# Antibody substitutions at the interface with a CRM domain-containing protein

The target was a CRM domain-containing protein from Opitutae: MNRASPGKVRKNLKSIAKTRPVDVKVGKRGITRALLLEVRKPLDKDGIVKVSLNAKKQIRIDQAKELEEELQAELISMIGKTASFARES

The starting antibody Fv, numbered sequentially along each chain, was: VH: EVQLVESGGGLVQPGGSLRLSCAASGFTISNSNMHWVRQAPGKGLEWVASIRPKRGKTSYADSVKGRFTISADTSKNTAYLQMNSLRAEDTAVYYCARTDARIGSIDSYRYFDYWGQGTLVTVSS VL: DIQMTQSPSSLSASVGDRVTITCRASQSTVLNYLAWYQQKPGKAPKLLIYSDDKLQSGVPSRFSGSRSGTDFTLTISSLQPEDFATYYCQQRNRGGIFTFGQGTKVELK

Here is the predicted structure of the unmutated complex.
Amino acid sequence: MNRASPGKVRKNLKSIAKTRPVDVKVGKRGITRALLLEVRKPLDKDGIVKVSLNAKKQIRIDQAKELEEELQAELISMIGKTASFARES
Amino acid sequence: EVQLVESGGGLVQPGGSLRLSCAASGFTISNSNMHWVRQAPGKGLEWVASIRPKRGKTSYADSVKGRFTISADTSKNTAYLQMNSLRAEDTAVYYCARTDARIGSIDSYRYFDYWGQGTLVTVSS
Amino acid sequence: DIQMTQSPSSLSASVGDRVTITCRASQSTVLNYLAWYQQKPGKAPKLLIYSDDKLQSGVPSRFSGSRSGTDFTLTISSLQPEDFATYYCQQRNRGGIFTFGQGTKVELK
């Protein structure tokens, strides 16, 4: 039995992320330990998490990079004001 | 039992190169982040480089950027530090260290829970 | 970048003394988690305290950590002969970089 290639796994995760409801919204305080713990829960449970980044574009990009690093997760898509992350496999 | 064993240290002239190895046992490095931390004789600890083996994502101290390359071979459970264009100030004991990247933690990858014994690199004319 | 400044650089103490070592971060952030390490001559560092105040497994309870704002403290409640060593604080910054304090040497008086 062949496991799915990395490219196929990522494409499937992007498709799931597209229709997934937002799990967590980043507030005015930005990325805090409390936020990281909230984001960690769906990431651990479902392998994927969708985060709303209510800020200007450059700040959203910076926040997504920070979340990827602080969660040790993989950024799989950014659509509008949302960013989706997958648990590293 | 977690173990990290460094090798490849030695005496090298300025401008030379060395490759350090860190053989890991008791855990799979793909479940961890791997790091090099150095200590010049009589001096404090200085972080050098890190790698996330699953994605090959790396980070470097400014003092070594462009000269040093950290890498990992998960099939050999080994991390490496390629050191090029060596300078006298690179003289140090080089430690391999890990941070635990277990699923469900946001804290464990922020501190070095296991260290190797170190390997000495001497850069001298 | 966040700098870690340790104080004192060295101290002399007697067995049984209460020893306090301070580490100050140059900036306050809610993501700065501090670790403390012990290093004896010729040996690799050993993790004592992680996440500001959590004791690593196998570390004696006389070691404790605390945080107040950007000030972090390692306390040895009753110094033992095996505690004469150099102590380092450390945290992880944005971009996956790590910063150590310069160290505090604890010597026998």
């Amino acid at each position: 039995m062949n496991r799915a290639s990395p490219g196929k796994v990522r494409k499937n995760l992007k498709s799931i992320a597209k229709t997934r409801p937002v799990d967590v919204k980043v507030g005015k305080r930005g990325i805090t330990r409390a936020l990281l713990l909230e984001v960690r829960k769906p990431l651990d449970k479902d392998g994927i998490v969708k985060v709303s980044l209510n800020a200007k574009k450059q700040i959203r990009i910076d926040q997504a990079k920070e979340l990827e690093e602080e969660l040790q997760a993989e950024l799989i898509s950014m659509i509008g004001k949302t960013a989706s992350f997958a648990r590293e496999s | 039992e977690v173990q990290l064993v460094e090798s490849g240290g030695g005496l090298v002239q300025p401008g030379g190169s060395l490759r350090l190895s860190c053989a890991a046992s008791g855990f799979t490095i793909s479940n961890s982040n791997m790091h090099w931390v150095r200590q010049a004789p009589g001096k404090g600890l200085e972080w050098v480089a890190s790698i996330r083996p699953k994605r090959g994502k790396t980070s470097y101290a400014d003092s070594v950027k462009g000269r040093f390359t950290i890498s990992a071979d998960t099939s050999k459970n080994t991390a490496y530090l390629q050191m090029n264009s060596l300078r006298a100030e690179d003289t140090a004991v080089y430690y391999c260290a890990r941070t635990d990247a277990r699923i469900g933690s946001i804290d464990s990858y922020r501190y070095f829970d296991y260290w190797g014994q170190g390997t000495l690199v001497t850069v001298s004319s | 970048d966040i700098q870690m400044t340790q104080s004192p650089s060295s101290l002399s103490a007697s067995v049984g003394d209460r020893v306090t070592i301070t580490c100050r971060a140059s900036q306050s952030t809610v993501l700065n988690y501090l670790a403390w390490y012990q290093q004896k001559p010729g040996k690799a560092p050993k993790l004592l305290i992680y996440s500001d105040d959590k004791l690593q497994s196998g570390v004696p309870s006389r070691f404790s950590g605390s945080r107040s704002g950007t000030d972090f403290t390692l306390t040895i409640s009753s110094l033992q002969p095996e505690d004469f060593a150099t102590y380092y604080c450390q945290q992880r910054n944005r971009g996956g970089i790590f910063t150590f304090g310069q160290g505090t040497k604890v010597e026998l008086k």

All structures and binding outcomes described here were computed predictions, and none was tested by experiment.

## The heavy-chain loops and target E70, Q72 and E88

The first mutant carried heavy-chain K to R at position 54 (CDR-H2) and I to A at position 103 (CDR-H3), which our model estimated to boost binding. The lysine had rested against target S89, whereas the arginine also reached target E88 and hydrogen bonded to the S89 backbone. The alanine gave up most of the isoleucine's contact with target D44 and R87. Either the added hydrogen bond or the removal of hydrophobic bulk from a charged surface may have helped. This mutant became the parent.

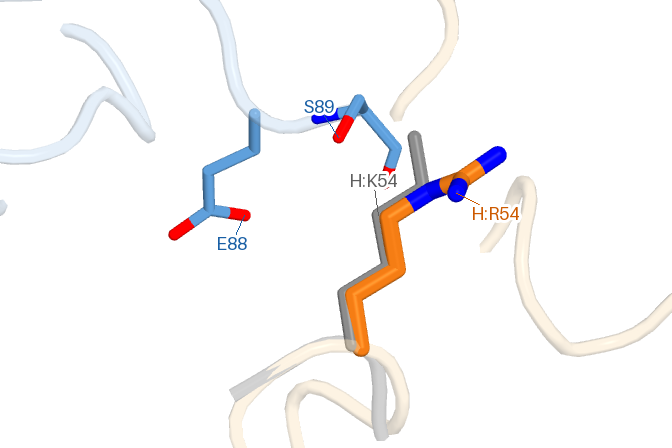
Heavy-chain K to R at position 54 near target E88 and S89, with the old side chain gray, the new one orange and target residues blue. Dashes in these pictures mark polar contacts in a single prediction; some don't hold up in repeat predictions, and the text doesn't count them.

With heavy-chain Y to T at position 109 (CDR-H3) and light-chain N to D at position 93 (CDR-L3), predicted binding deteriorated. The tyrosine had lain across target E70, L71 and Q72 and hydrogen bonded to the E70 backbone. The shorter threonine touched only Q72, and heavy-chain R110 also lost its bond to that backbone. Light-chain position 93 made no stable contact in either form, although aspartate added negative charge opposite an acidic region of the target.

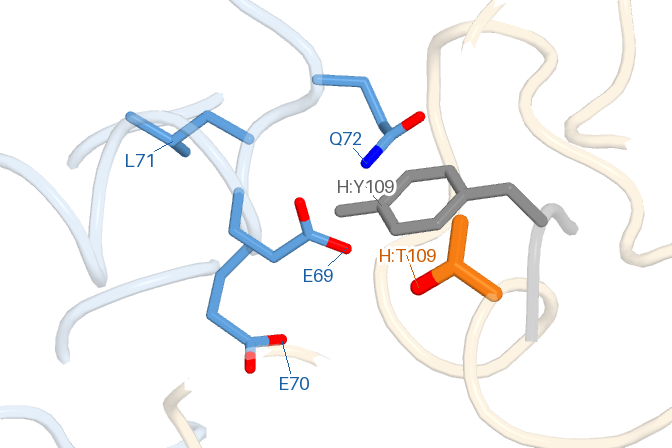
Heavy-chain Y to T at position 109, with target E69, E70, L71 and Q72.

A mutant pairing heavy-chain Y to T at position 109 with light-chain R to Y at position 94 (CDR-L3) was modelled to bind far more loosely than the parent. The losses around the threonine recurred. The new tyrosine settled against target E66, which the arginine had only grazed, but light-chain R92 lost its salt bridge to target E69, and the heavy-chain G104 backbone lost its hydrogen bond to target D44. These further losses may explain the steeper decline.

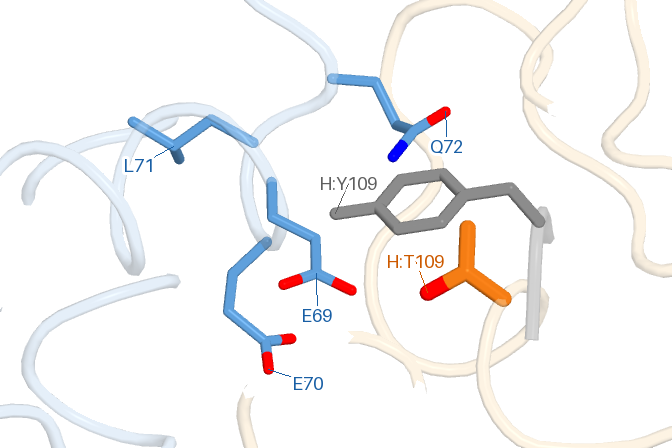
Heavy-chain Y to T at position 109, shown against target E69 through Q72.

Heavy-chain R to E at position 52 (CDR-H2), together with G to A at position 104 (CDR-H3), was expected to weaken binding greatly. The arginine had lain against target Q72 and formed a salt bridge with target E88, which a glutamate would plausibly repel. Alanine might also have disturbed the backbone bond from position 104 to target D44. The mutant could not be placed reliably on the target, so both explanations rested on the parent's structure.

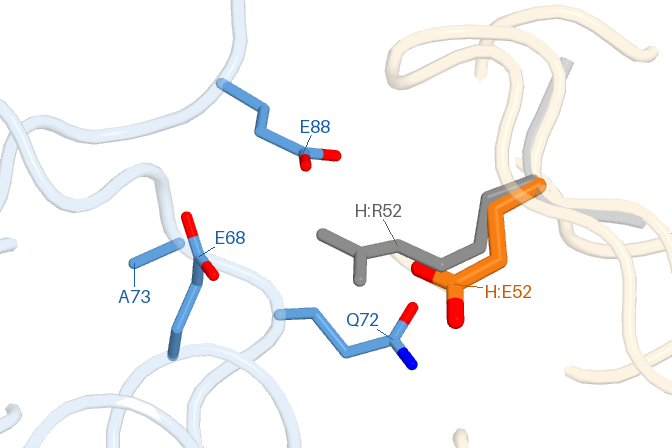
Heavy-chain R to E at position 52, laid onto the parent's pose near target E68, Q72 and E88.

## The light-chain loops and target T32, R33 and E70

Following heavy-chain D to E at position 107 (CDR-H3), with light-chain L to M at position 31 (CDR-L1) and R to N at position 94, computed binding was reduced. The glutamate preserved the salt bridge to target R33, and the asparagine gained a hydrogen bond to target E66. Methionine, however, contacted target R33 and L36 where leucine had contacted T32 and E70, and light-chain V30 also left T32. The lost packing around T32 was one possible cause.

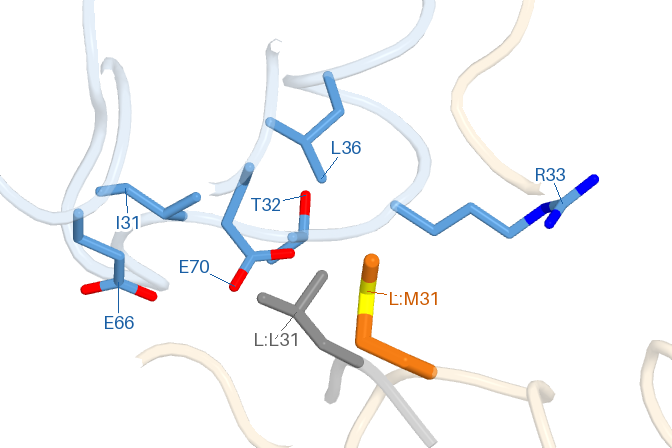
Light-chain L to M at position 31, with target T32, R33, L36 and E70.

Our model estimated that heavy-chain S to L at position 105 (CDR-H3), with light-chain L to K at position 31 and R to M at position 92 (CDR-L3), sharply diminished binding. No dependable complex emerged. The serine had scarcely reached target R40, but the arginine had formed salt bridges with target E69 and E70, which neutral methionine could not replace. Lysine also put a charge where leucine had packed against target T32 and E70.

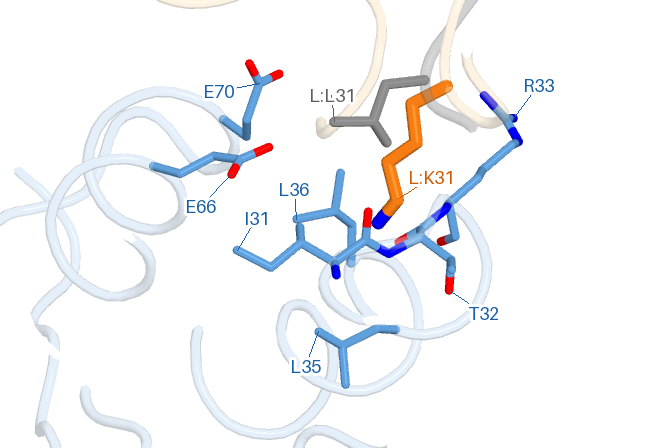
Light-chain L to K at position 31, laid onto the parent's pose near target T32, R33 and E70.

## Target Q72 and the helix bearing L36 and R40

With heavy-chain R to K at position 52 and I to T at position 106 (CDR-H3), the antibody was predicted to bind much more loosely. Its placement was uncertain. Lysine retained the charge that had paired with target E88 but lacked arginine's broad guanidinium group, while threonine offered less hydrophobic surface to target L36, L37 and R40. Either substitution could have been responsible.

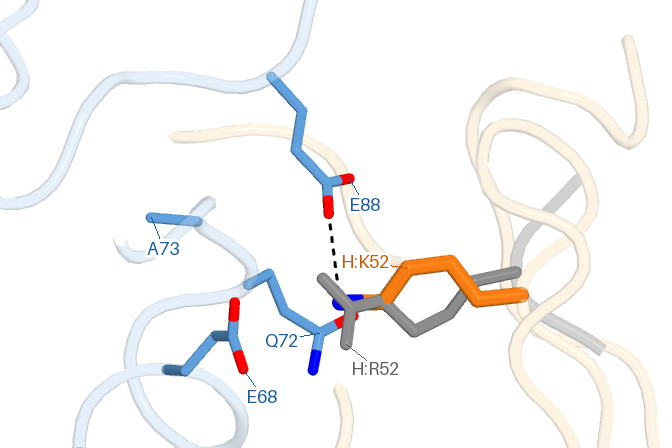
Heavy-chain R to K at position 52, with target E68, Q72, A73 and E88.

Heavy-chain R to L at position 52 and light-chain L to Q at position 31 were together expected to weaken binding severely. The new contacts could not be assigned with confidence. Leucine could form no salt bridge with target E88, and polar glutamine may have been a poor replacement for the nonpolar side chain against target T32 and E70.

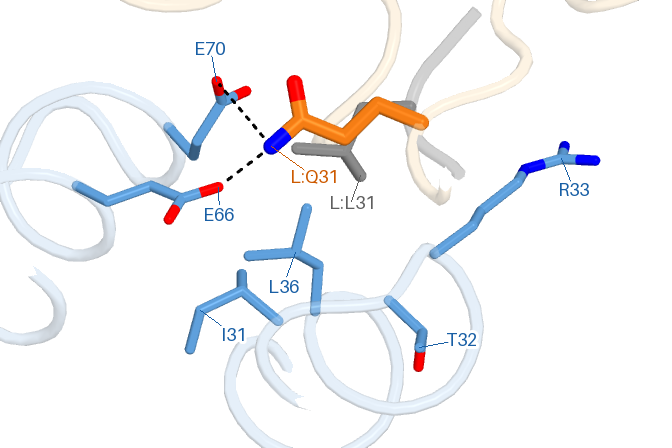
Light-chain L to Q at position 31, with target T32, R33 and E70.

Following heavy-chain N to F at position 33 (CDR-H1) and R to Y at position 52, predicted binding was greatly reduced. The antibody had no well-defined position on the target. Phenylalanine could not reproduce the asparagine's hydrogen bond to target Q72, nor tyrosine the salt bridge to target E88, and two aromatic rings may have crowded this polar site.

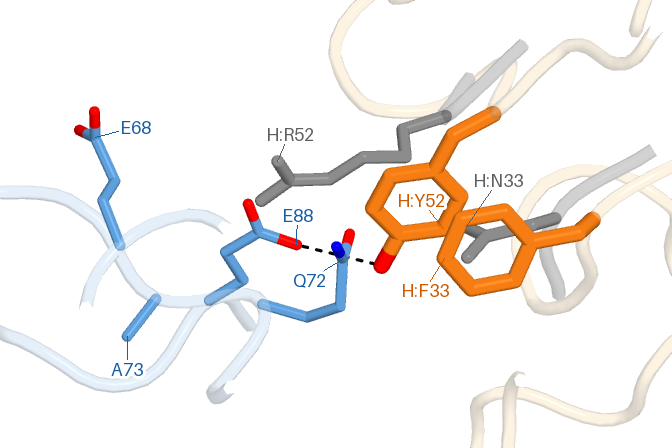
Heavy-chain R to Y at position 52 and N to F at position 33, with target Q72 and E88.

Our model estimated that heavy-chain N to V at position 33, I to G at position 106 and R to N at position 110 (CDR-H3) strongly diminished binding. No trustworthy arrangement was obtained. Judging from the parent, the substitutions removed three supports at once: the hydrogen bond to target Q72, the packing against target L36, L37 and R40, and a salt bridge to target E70.

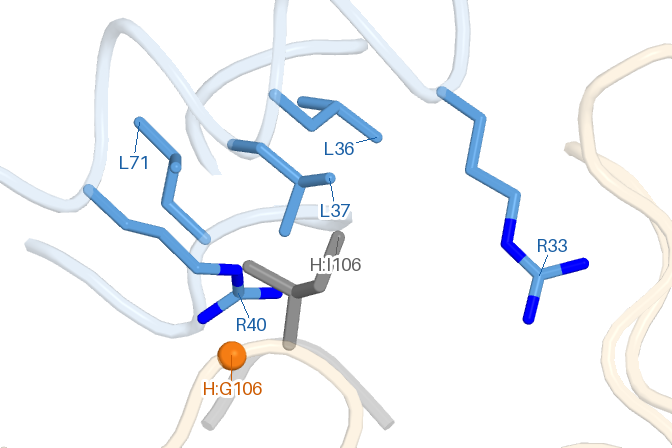
Heavy-chain I to G at position 106, with target L36, L37 and R40.

For the mutant with heavy-chain R to E at position 54, I to N at position 106 and Y to S at position 109, predicted binding deteriorated drastically. The complex was too uncertain to interpret. Glutamate brought a like charge toward target E88, asparagine replaced a hydrophobic contact with target L36 and L37, and serine was probably too short to span target E70 to Q72. Their separate effects were unresolved.

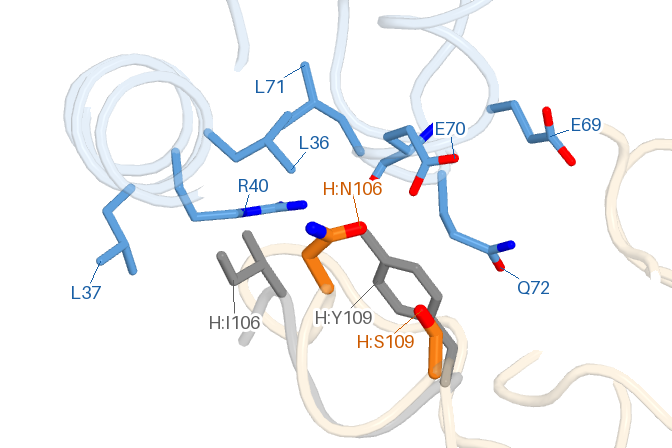
Heavy-chain I to N at position 106 and Y to S at position 109, laid onto the parent's pose near target L36, R40, E70 and Q72.

A mutant combining heavy-chain I to N at position 106 with light-chain R to K at position 92 and G to Y at position 96 (CDR-L3) was modelled to bind more tightly. The asparagine left target L37 but stayed against L36 and R40, hydrogen bonding to the L36 backbone and to R40. Lysine kept both salt bridges to target E69 and E70, and position 96 still bonded to E69 through its own backbone.

Elsewhere, the backbones of heavy-chain S105 and light-chain N32 gained hydrogen bonds to target R40 and R33, respectively, and light-chain D52 replaced heavy-chain D107 as the salt-bridge partner of R33. This richer polar network plausibly explained the gain, although no substitution was tested alone. The result also suggested that the asparagine had not by itself caused the preceding decline. All three substitutions passed into the new parent.

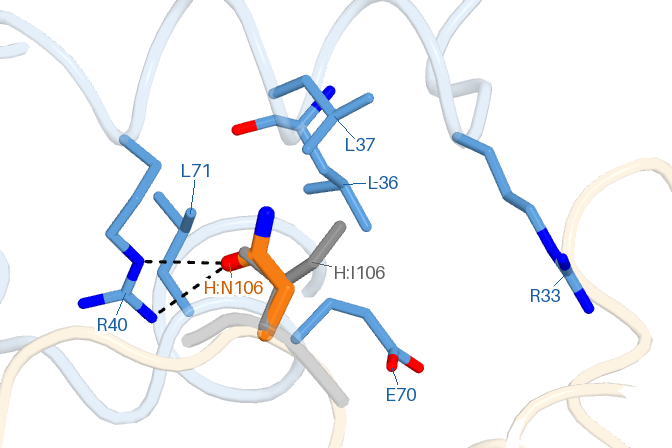
Heavy-chain I to N at position 106, with target R33, L36, L37 and R40.

## The light-chain residues around target R33

Light-chain Y to K at position 33 (CDR-L1) and D to Q at position 52 (CDR-L2) were expected to weaken binding greatly. No reliable binding mode was found. In the parent, the tyrosine lay against target R33 and the aspartate paired with its charge. Removing the acid while adding a lysine probably made this site repulsive to the target arginine.

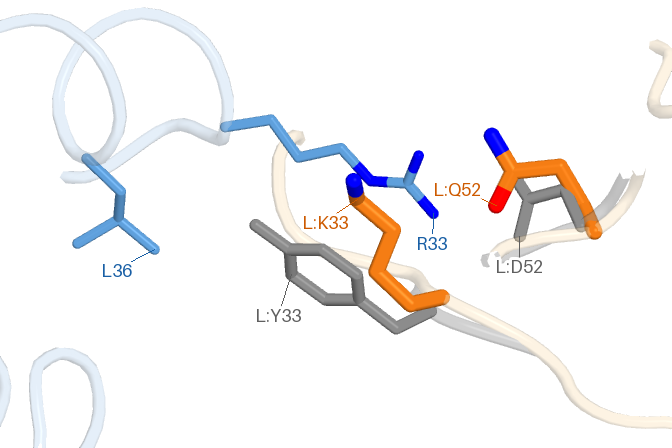
Light-chain Y to K at position 33 and D to Q at position 52, laid onto the parent's pose near target R33 and L36.

Following heavy-chain G to S at position 104, with light-chain Y to F at position 33 and K to Y at position 92, computed binding was reduced. Serine, like glycine in this parent, only brushed target D44, while phenylalanine extended the ring's contact from target R33 to L36 and L37. The new tyrosine hydrogen bonded to target E70 but forfeited both of the lysine's salt bridges. Heavy-chain S105 and N106 also lost their bonds to target R40 and the L36 backbone, respectively. These losses apparently outweighed the added packing and renewed contacts between heavy-chain R54 and target E88 and S89.

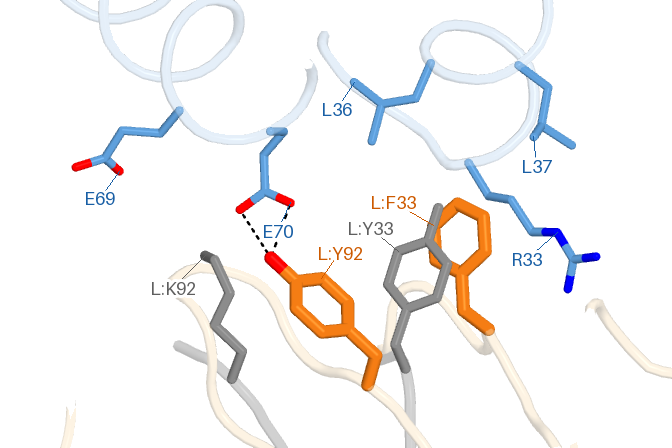
Light-chain Y to F at position 33 and K to Y at position 92, with target R33, L36, E69 and E70.

Our model estimated that heavy-chain R to S at position 102 (CDR-H3) and light-chain V to D at position 30 (CDR-L1) boosted binding. Valine had touched only target T32. Aspartate kept that contact and added packing and two hydrogen bonds with target R33, one through its own backbone and one to the R33 backbone, while light-chain N32 lost its bond there. An acid seemed well suited to this basic site, although position 102, which made no stable contact in either form, could have contributed indirectly. This mutant became the parent.

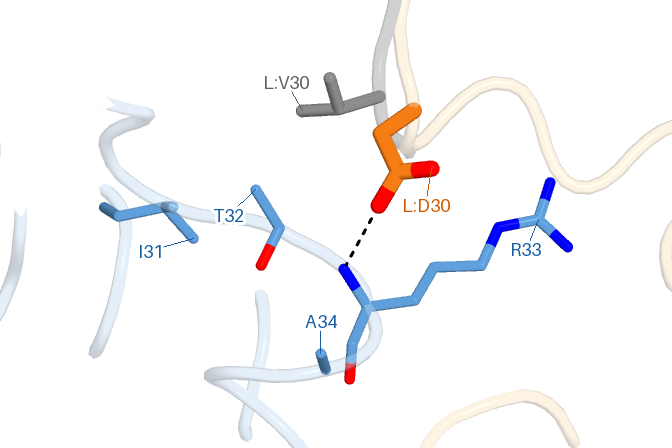
Light-chain V to D at position 30, with target I31, T32, R33 and A34.

For the mutant with heavy-chain Y to H at position 109 and light-chain D to W at positions 30 and 52, predicted binding deteriorated. Histidine preserved the tyrosine's contacts with target E70 and Q72. Light-chain W30 turned to target I31, E66 and E70, abandoning the bonds to target R33, and light-chain W52 touched R33 without a salt bridge. Loss of the two acids was a likely cause, although heavy-chain hydrogen bonds to target L36, R40 and Q72 also disappeared.

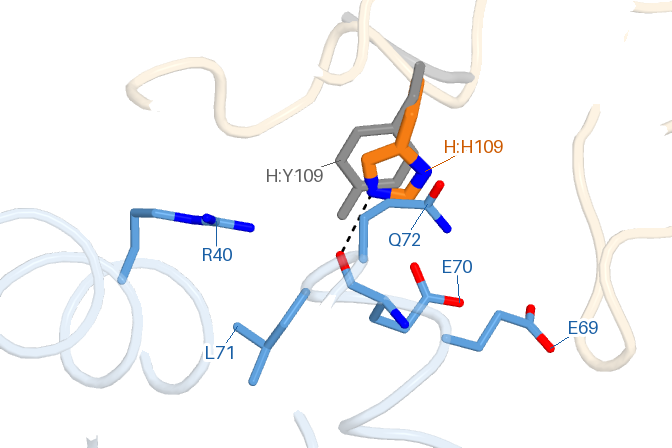
Heavy-chain Y to H at position 109, with target E70, L71 and Q72.

With light-chain D to L at position 30, L to F at position 31 and Y to G at position 96, the antibody was predicted to bind far more loosely. Position 30 retained only a backbone-to-backbone hydrogen bond with target R33. Phenylalanine stayed on target E70 but exchanged T32 and R33 for I31 and E66, and glycine hardly reached target E69. Because glycine had supported the backbone bond to E69 in an earlier parent, that loss seemed to depend on its surroundings. The parent was retained.

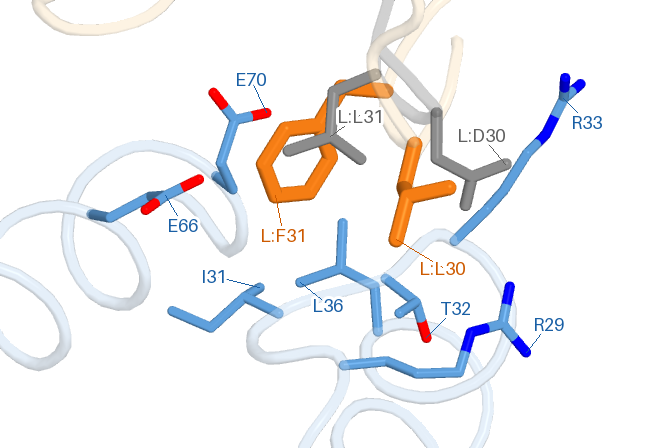
Light-chain L to F at position 31 and D to L at position 30, with target I31, T32, R33, E66 and E70.

## The interface as a whole

The best design carried the substituted residues heavy-chain R54, S102, A103 and N106 and light-chain D30, K92 and Y96. It was predicted to bind far better than the starting antibody, with moderate confidence in the modelled interface.

Its sequence was: VH: EVQLVESGGGLVQPGGSLRLSCAASGFTISNSNMHWVRQAPGKGLEWVASIRPRRGKTSYADSVKGRFTISADTSKNTAYLQMNSLRAEDTAVYYCARTDASAGSNDSYRYFDYWGQGTLVTVSS VL: DIQMTQSPSSLSASVGDRVTITCRASQSTDLNYLAWYQQKPGKAPKLLIYSDDKLQSGVPSRFSGSRSGTDFTLTISSLQPEDFATYYCQQKNRGYIFTFGQGTKVELK

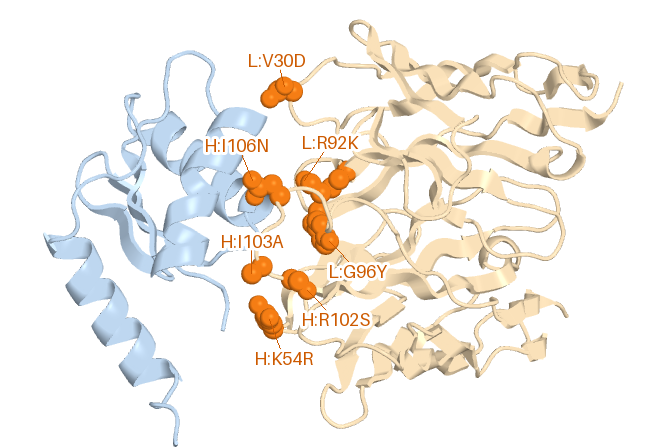
The final complex, with the target pale blue, the antibody pale orange and side chains that differ from the start as orange spheres.

The predictions favored positive side chains opposite the target's glutamates: heavy-chain R52, R55 and K57 around target E68 and E88, and heavy-chain R110 and light-chain K92 around target E69 and E70. Target R33 was best served by acids at light-chain positions 30 and 52, with packing from light-chain L31 and Y33. On the heavy chain, the preferred design had a hydrogen-bonding amide at position 106 for target L36 and R40, another at position 33 for target Q72, and an aromatic ring at position 109 across target E70 and Q72.

Because substitutions were always combined, these preferences were inferences. Within that limit, the predictions argued against replacing heavy-chain R52 or N33, shortening heavy-chain Y109, exchanging light-chain L31, neutralizing light-chain position 92 or removing the acids beside target R33.